# Mutating an antibody Fv against a DUF1488 protein

The target was a small DUF1488 domain-containing protein from Burkholderiaceae, and the sequence used may represent one domain of it.

Target sequence: MDASFQISDAQSPTLGDYLSFTITDGAVTVPGRISGTALAVLSPDLDRETAFEANRERIRKAAFEMRRINPGLDMINLGSDNFSS

The binder was an antibody Fv of 237 residues, numbered sequentially along each chain. Its residues are marked VH or VL, and unmarked residues belong to the target.

Starting Fv: VH: QVQLVQSGAEVKKPGSSVKVSCKASGGTFRTYGVSWVRQAPGQGLEWMGGIIPIDGKPNYAQKFQGRVTITADESTSTAYMELSSLRSEDTAVYYCARGDRGDYFGSDDFESGFAIWGQGTTVTVSS VL: QSALTQPASVSASPGQSITISCTGTSSDGRLLAFLSWYQQHPGKAPKLLIFDVSQRPSGVSHRFSGSKSGNTASLTISGLQAEDEADYYCASDDSQGRLVFGTGTKVTVL

Predicted structure:
């Protein structure tokens, strides 16, 4: 995963149990979301935005893997399964 | 099944305030955003603002900034919308709305639409 | 903030297909990925038809479909029926995370 693959800061949506962010893959921009359930798995006692920042690199790697496996998706949704071993 | 039940109709004088309640039942409240949407007679839908109870920080439409206060009470699973300095133009049906969690597979939820609506509260502002 | 522009009205005969457009500005194009569509009959609360551009909630007829291209999202109603006569609204978050409804489209079944 090279330096041209980045994720933005998280943004709280008007509704729904997730945070949204932007994936930049070179010149291409793709929307991303991470579920509140996934954030709770990653950091069970933190608020959503703090959990996102605490786990930014794990989230970036999961986004990269999802895009690599599913290059045709217009949006990357990261759930709890993306972070279970 | 999640349901949203709103407080009853109100008749108000110009310059006063109204506070509408929206009680959630049959589902998770704390992590779901509740929005307030109004519709004046013969007009379109207008988003006023919303709140995610766990975050406690409302987001308001620019038009209503300074006149609207949106809160949530986790202990009663109830959201509130208070609109101050009422005018005749505020005569409308006020809805609360939220997403519905699909209780299907894995518990991750990305549904982004207003699947669940309250029955609406008619607020009439007349002198 | 961003406006979502819809045609004021669309009409067709039973059994035909119609398409309702919802156009944002180019600066807000990325927010269309979370666009939803609502149906509203007179005197009733709106009903969610489509979320995330093209996804149907459980219980929504396959006659309703959604798509997007550039800054325009589209709702298509195939096999038009009398009960489809209603108002239709798109909605999406703007760049500040604030929801915006479209201007609304009245569908008339002839």
């Amino acid at each position: 995963m090279d330096a041209s693959f980045q994720i933005s800061d998280a943004q709280s949506p008007t509704l729904g149990d997730y945070l949204s962010f932007t994936i930049t893959d070179g010149a291409v921009t793709v929307p991303g979301r991470i579920s509140g359930t996934a954030l709770a798995v990653l950091s069970p006692d933190l608020d959503r935005e703090t959990a996102f920042e605490a786990n930014r690199e794990r989230i970036r790697k999961a986004a990269f893997e999802m895009r690599r496996i599913n290059p045709g998706l217009d949006m990357i949704n990261l759930g709890s399964d993306n972070f279970s071993s | 099944q999640v349901q949203l039940v709103q407080s009853g109709a109100e008749v108000k004088k110009p310059g006063s305030s109204v506070k509408v309640s929206c009680k959630a039942s049959g589902g998770t409240f704390r992590t779901y955003g509740v929005s307030w949407v109004r519709q004046a007679p013969g007009q379109g839908l207008e988003w006023m603002g919303g709140i995610i109870p766990i975050d406690g920080k409302p987001n308001y439409a620019q038009k209503f900034q300074g006149r609207v206060t949106i809160t949530a009470d986790e202990s009663t699973s109830t959201a509130y919308m208070e609109l101050s300095s009422l005018r005749s133009e505020d005569t409308a049906v006020y809805y609360c709305a939220r997403g519905d969690r699909g209780d299907y597979f894995g518990s991750d939820d990305f549904e982004s639409g207003f699947a669940i609506w309250g029955q609406g509260t008619t607020v009439t502002v007349s002198s | 903030q961003s406006a979502l522009t819809q045609p004021a009205s669309v009409s067709a005969s039973p059994g035909q297909s119609i398409t309702i457009s919802c156009t944002g500005t180019s600066s807000d194009g990325r927010l269309l990925a979370f666009l939803s569509w609502y149906q509203q009959h007179p005197g009733k609360a709106p009903k969610l038809l489509i979320f995330d551009v093209s996804q149907r909630p459980s219980g929504v007829s396959h006659r309703f479909s959604g798509s997007k291209s550039g800054n325009t999202a589209s709702l298509t109603i195939s096999g038009l029926q009398a009960e489809d006569e209603a108002d239709y609204y798109c909605a999406s978050d703007d760049s500040q995370g604030r929801l915006v409804f479209g201007t609304g489209t009245k569908v008339t079944v002839l």

The site included a loop from Gln11 to Asp17, strands carrying Tyr18, Ser20, Pro31, Arg33, Ser35 and Asn77, and helical positions such as Thr37, Arg48 and Ser80. All structures and binding effects described here were computed, not measured.

A script chose the mutations, and each variant was compared with the template, the best design up to that point. The first template was the starting Fv, which could not be placed reliably on the target.

## 1. VH Ile54 to Gly, VH Asp108 to Lys, VH Phe110 to Val

This variant came out behind in the prediction. It removed a CDR-H2 side chain, reversed a charge in CDR-H3 and shrank an aromatic residue in the same loop. Neither it nor the template had a dependable binding mode, so contacts could not explain the result.

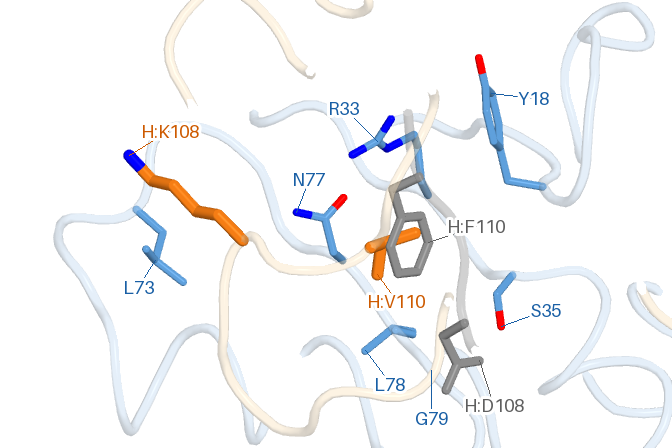
VH Phe110 to Val and VH Asp108 to Lys near target Tyr18, Arg33, Ser35 and Asn77, with old side chains gray, new ones orange and target residues blue. These views use one predicted model apiece and draw its polar contacts as dashes; some don't hold up in repeat predictions, and the text doesn't count them.

## 2. VH Gly106 to Leu, VH Phe110 to Leu

The two CDR-H3 leucines were predicted to impair binding. One replaced a flexible glycine and the other a flat ring, but the complex stayed too uncertain to show which mattered.

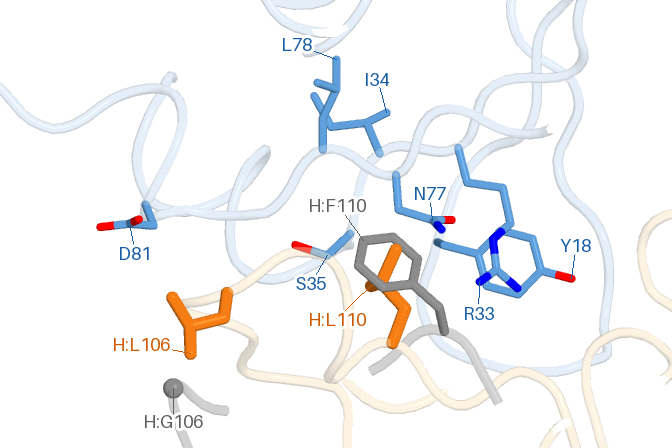
VH Phe110 to Leu and VH Gly106 to Leu, with target Tyr18, Arg33, Ile34 and Asn77.

## 3. VH Gly106 to Phe, VH Asp108 to Tyr, VL Asp52 to Ser, VL Gly97 to Thr

Together these gave a predicted loss. CDR-H3 gained aromatic bulk, CDR-L3 lost a glycine, and CDR-H3 and CDR-L2 each gave up a negative charge. No trustworthy interface emerged to explain the effect.

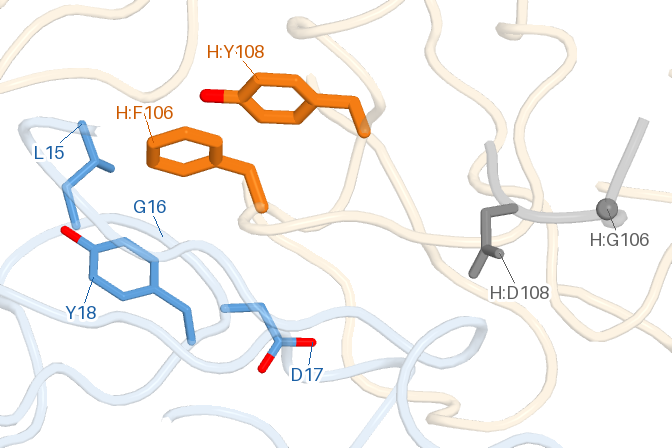
VH Asp108 to Tyr and VH Gly106 to Phe near target Leu15 to Tyr18, with the earlier binder superposed on the new pose.

## 4. VL Asp93 to Val

This single CDR-L3 mutation was predicted to be deleterious. The aspartate was therefore preferred to a branched hydrophobic residue, although with no settled pose the reason remained open.

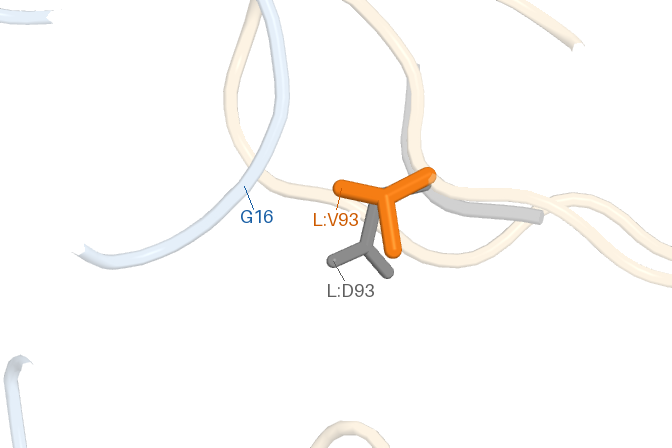
VL Asp93 to Val near target Gly16, with the earlier binder superposed on the new pose.

## 5. VH Asp108 to Tyr, VH Phe110 to Tyr, VL Asp52 to Gly

The combination was expected to reduce affinity. Like variant 3, it removed the carboxylates of both VH Asp108 and VL Asp52. That hinted at a use for these charges, but no reliable contacts were available to support the idea.

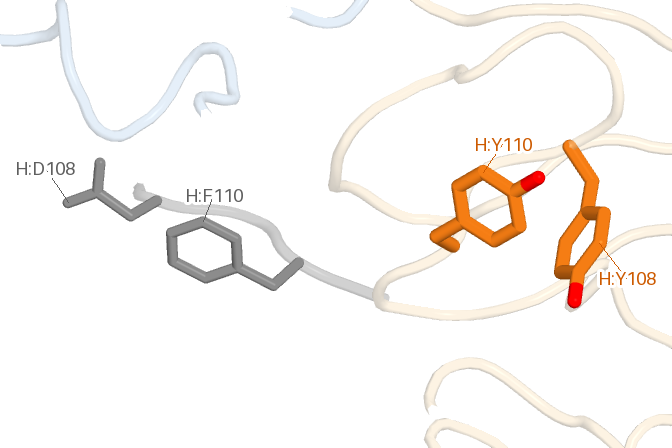
VH Phe110 to Tyr and VH Asp108 to Tyr, with the earlier binder superposed on the new pose and no target residue close enough to draw.

## 6. VH Phe114 to Ser, VL Ser95 to Thr

The prediction put this pair behind the template. Trading a CDR-H3 ring for a small polar group was more drastic than adding a methyl group in CDR-L3, but the placement was again unresolved and neither could be singled out.

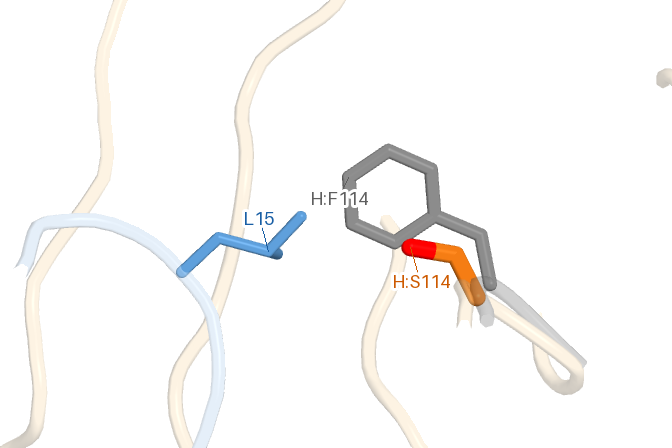
VH Phe114 to Ser near target Leu15, with the earlier binder superposed on the new pose.

## 7. VH Thr31 to Gly, VH Ile52 to Tyr, VH Phe110 to Tyr

These mutations were predicted to be roughly neutral. Unlike the template, the variant did adopt a defined pose. VH Tyr52 hydrogen-bonded to the backbone of Pro13 and Gly16 and rested against Asp17 and Arg48, while VH Gly31 grazed Asp17. VH Tyr110 lay against Tyr18, Arg33 and Asn77, with a hydrogen bond to Arg33.

These plausible contacts brought no clear advantage, and the starting Fv remained the template.

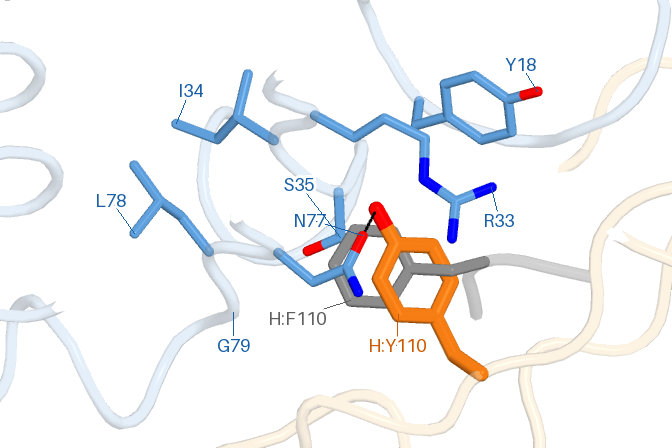
VH Phe110 to Tyr among target Tyr18, Arg33, Ser35 and Asn77.

## 8. VH Gly33 to Ser, VH Glu111 to Asp, VH Phe114 to Met, VL Gly29 to Ile

This set produced a predicted gain. Where the template had no reliable interface, VH Ser33 in CDR-H1 now hydrogen-bonded to the Thr14 backbone. In CDR-H3, VH Met114 met Leu15, and VH Asp111 lightly brushed Leu15, Gly16 and Tyr18. In CDR-L1, VL Ile29 covered Thr22, Thr29, Val30 and Pro31.

Isoleucine offered that largely nonpolar strand surface a side chain that glycine lacked, and flexible methionine plausibly suited the leucine. The credit could not be divided, and all four mutations entered the template.

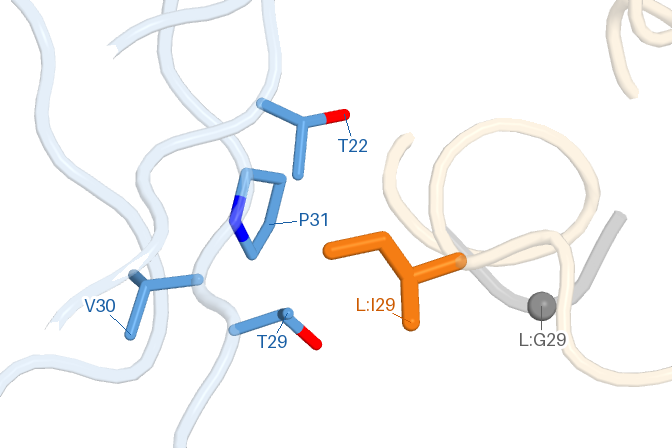
VL Gly29 to Ile beside target Thr22, Thr29, Val30 and Pro31, with the earlier binder superposed on the new pose.

## 9. VH Phe110 to Trp, VH Gly113 to Arg, VL Asp93 to Glu

The three substitutions were predicted to impair binding, and the pose became uncertain. In the template, VH Phe110 sat against Tyr18, Arg33, Ile34, Ser35 and Asn77, and its backbone hydrogen-bonded to Arg33. VH Gly113 just reached Leu15, while VL Asp93 hydrogen-bonded to the side chain and backbone of Thr14.

Every replacement was larger, so crowding was one possible cause. Variant 4 had also disfavored replacing VL Asp93, which suggested that a short polar side chain suited that position.

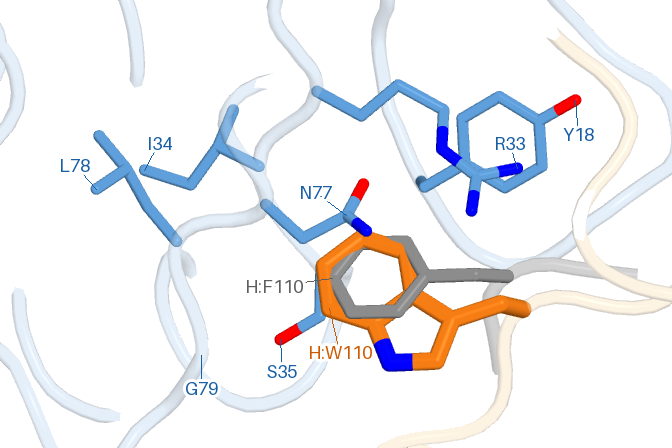
VH Phe110 to Trp, with target Tyr18, Arg33, Ile34, Ser35 and Asn77.

## 10. VL Phe34 to Pro

Proline at this CDR-L1 position was predicted to be deleterious. The phenylalanine had leaned on Ser20, Arg33 and Met75, and without it the Fv had no dependable placement. A ring suits both methionine and the flat face of arginine, so lost packing was a likely cause, though proline may also have distorted the loop.

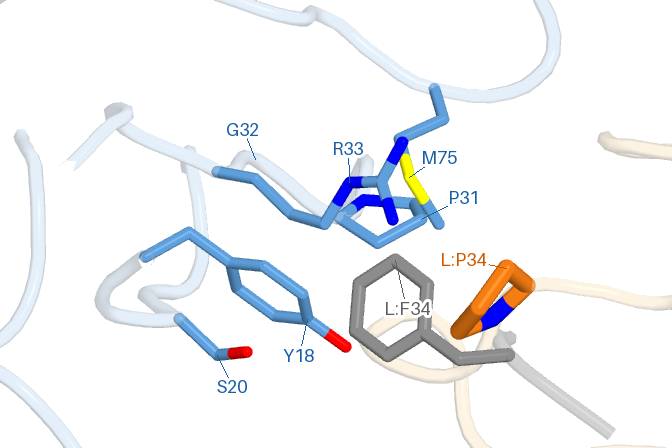
VL Phe34 to Pro near target Ser20, Pro31, Arg33 and Met75.

## 11. VH Ser107 to Asn, VH Phe110 to Ile

A predicted loss followed these CDR-H3 mutations, and the defined pose disappeared. VH Ser107 had only skimmed Thr37 and Ser80, whereas VH Phe110 had filled the broad patch around Tyr18 and Arg33. Isoleucine may have covered that patch poorly. Variants containing valine or leucine there had also fallen behind, but always with other mutations present.

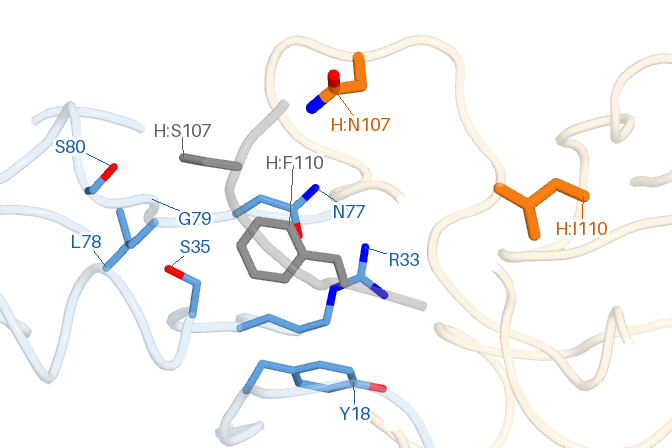
VH Phe110 to Ile and VH Ser107 to Asn near target Tyr18, Arg33, Asn77 and Ser80, with the variant superposed on the earlier pose.

## 12. VL Arg30 to Phe, VL Gln96 to Ser

This pair was expected to enhance affinity. In CDR-L1, VL Arg30 had lain against Gln11 and hydrogen-bonded to it, while the phenylalanine settled on Ser20, Phe21, Thr22 and Pro31. VL position 96 in CDR-L3 stayed in marginal contact with Gln11.

Elsewhere, VH Lys57 gained a salt bridge to Glu49, VH Ser33 reached Gly16 and VH Asp109 reached Gly79, while VL Leu99 left Thr14. Aromatic cover of the strands may have outweighed the lost hydrogen bond, though this was not tested alone. Both mutations were carried forward.

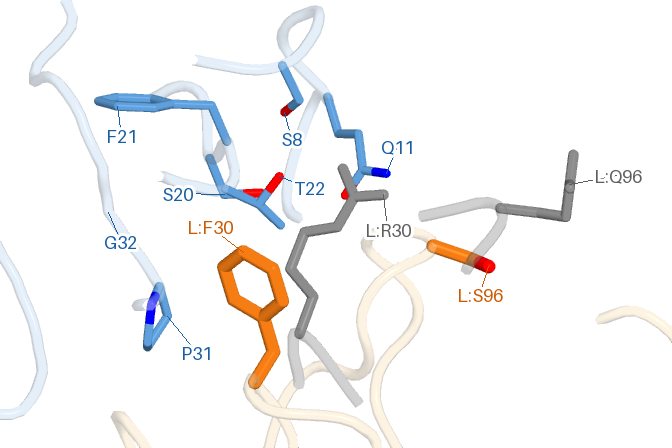
VL Arg30 to Phe and VL Gln96 to Ser, with target Gln11, Ser20, Phe21, Thr22 and Pro31.

## 13. VH Ile54 to Val, VL Asp52 to Glu, VL Gly97 to Leu

The result was a large predicted loss. In the template, VL Asp52 formed a salt bridge with Arg33, VH Ile54 grazed Arg48, and VL Gly97 lay lightly along Gln11 to Thr14. The variant could not be positioned reliably. A longer acid might have disturbed the arrangement around Arg33, or leucine might have crowded the loop, and this variant alone could not tell them apart.

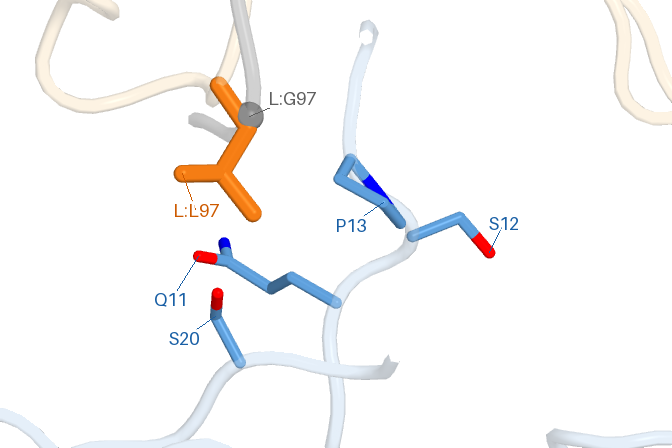
VL Gly97 to Leu beside target Gln11, Ser12, Pro13 and Ser20.

## 14. VH Ile52 to Ser, VH Ile54 to Val, VL Gly97 to Leu

This variant came out ahead in the prediction. VH Ile52 had rested on Asp17, whereas the serine hydrogen-bonded to the Pro13 backbone. VH Val54 made fuller contact with Arg48 than isoleucine had, and VL Leu97 turned a glancing approach into packing against Gln11, Ser12, Pro13 and Ser20.

The pose shifted, bringing VH Pro53 onto Thr14, Leu15 and Gly16. The VH Lys57 salt bridge was lost, as were the contacts of VH Ser33 with Gly16 and VH Trp47 with Thr14. Smaller CDR-H2 side chains may have let that loop sit closer.

All three mutations joined the template. Two were shared with variant 13, so its loss pointed to VL Glu52, unless they depended on VH Ser52.

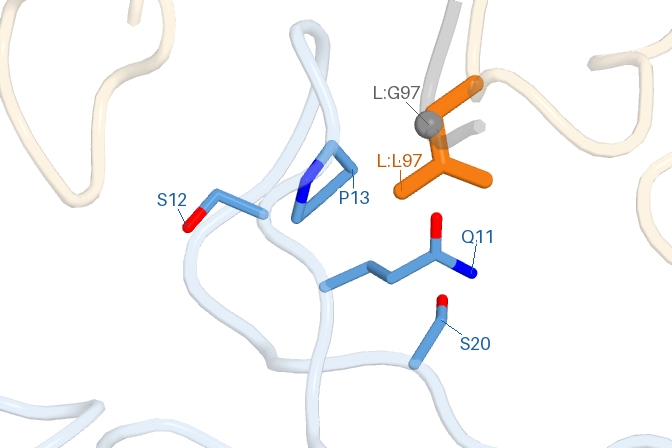
VL Gly97 to Leu, with target Gln11, Ser12, Pro13 and Ser20.

## 15. VL Asp52 to Glu, VL Gln55 to Asn

These CDR-L2 mutations were predicted to impair binding severely. Yet glutamate kept the salt bridge to Arg33, and VL position 55 had no steady target contact before or after. VH Asp108 lost its packing against Ser35, while VH Trp47 regained Thr14 and VL Ala33 reached Met75.

The contacts did not explain so large an effect. Because VL Glu52 was common to this variant and variant 13, its extra methylene was the main suspect. The template was unchanged.

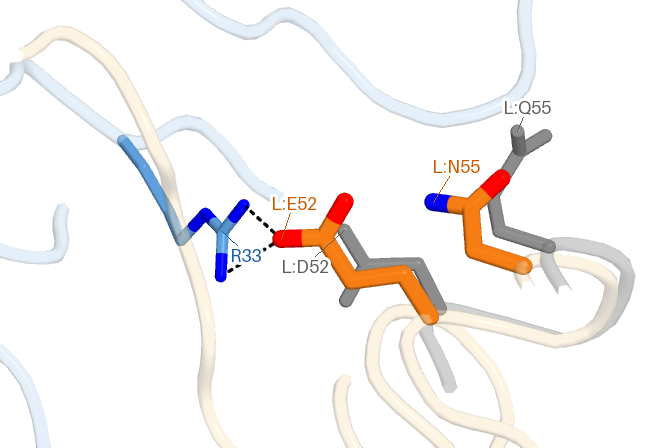
VL Asp52 to Glu and VL Gln55 to Asn, with target Arg33.

## 16. VL Leu99 to Gln

This CDR-L3 mutation was predicted to be beneficial. The leucine had no persistent target contact, the glutamine only just reached Leu15, and VH Pro53 lost its contact with Leu15. The gain belonged to this one mutation, which was kept, but such minor contact changes did not account for it.

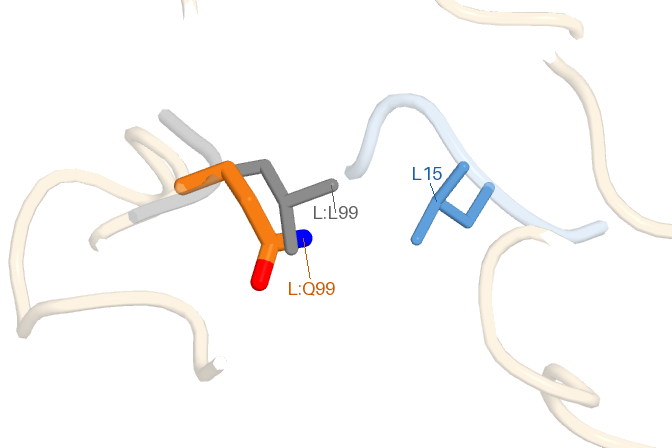
VL Leu99 to Gln near target Leu15.

## The best design

Variant 16 was the best overall, combining the mutations of variants 8, 12, 14 and 16. It came out far ahead of the starting Fv in the prediction, with a confidently modelled interface.

Final Fv: VH: QVQLVQSGAEVKKPGSSVKVSCKASGGTFRTYSVSWVRQAPGQGLEWMGGISPVDGKPNYAQKFQGRVTITADESTSTAYMELSSLRSEDTAVYYCARGDRGDYFGSDDFDSGMAIWGQGTTVTVSS VL: QSALTQPASVSASPGQSITISCTGTSSDIFLLAFLSWYQQHPGKAPKLLIFDVSQRPSGVSHRFSGSKSGNTASLTISGLQAEDEADYYCASDDSSLRQVFGTGTKVTVL

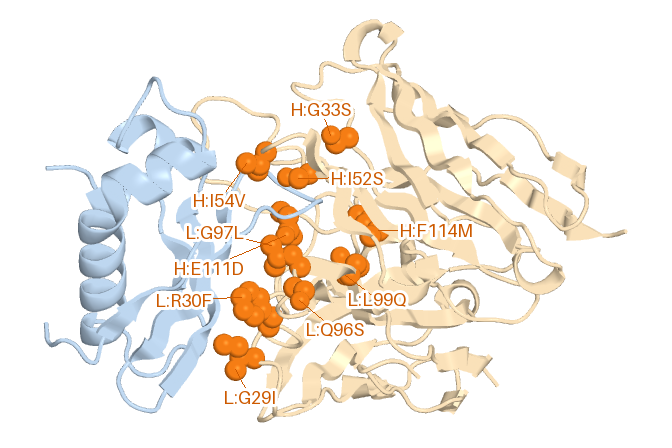
The final complex, with the target pale blue, the binder pale orange and side chains that differ from the start as orange spheres.

## What the predictions favor

Around Arg33, the predictions favored aromatic rings beside short acids. In the final model, VH Phe110 covered Tyr18, Arg33, Ile34, Ser35 and Asn77, and VL Phe34 covered Pro31, Arg33 and Met75. VL Asp52 and VH Asp111 formed salt bridges with the arginine. Nearby, VH Asp108 hydrogen-bonded to Ser35 and Ser80.

The surface around Pro31 suited hydrophobic side chains, supplied by VL Ile29, Phe30 and Ala33. The Gln11 to Asp17 loop suited a mixture: small polar VH Ser52 bonded to its backbone, while VH Pro53, VH Val54, VH Met114 and VL Leu97 provided nonpolar contact. Salt bridges from VH Arg30 to Asp17 and VL Lys68 to Asp74 completed the interface, and glutamine was preferred to leucine at VL position 99.

The clearest changes to avoid, each tested alone, were proline at VL 34 and valine at VL 93. Combined mutations also argued against glutamate at VL 52, aliphatic residues or tryptophan at VH 110, and removing the acid at VH 108. Whether any of these designs really binds remains unknown.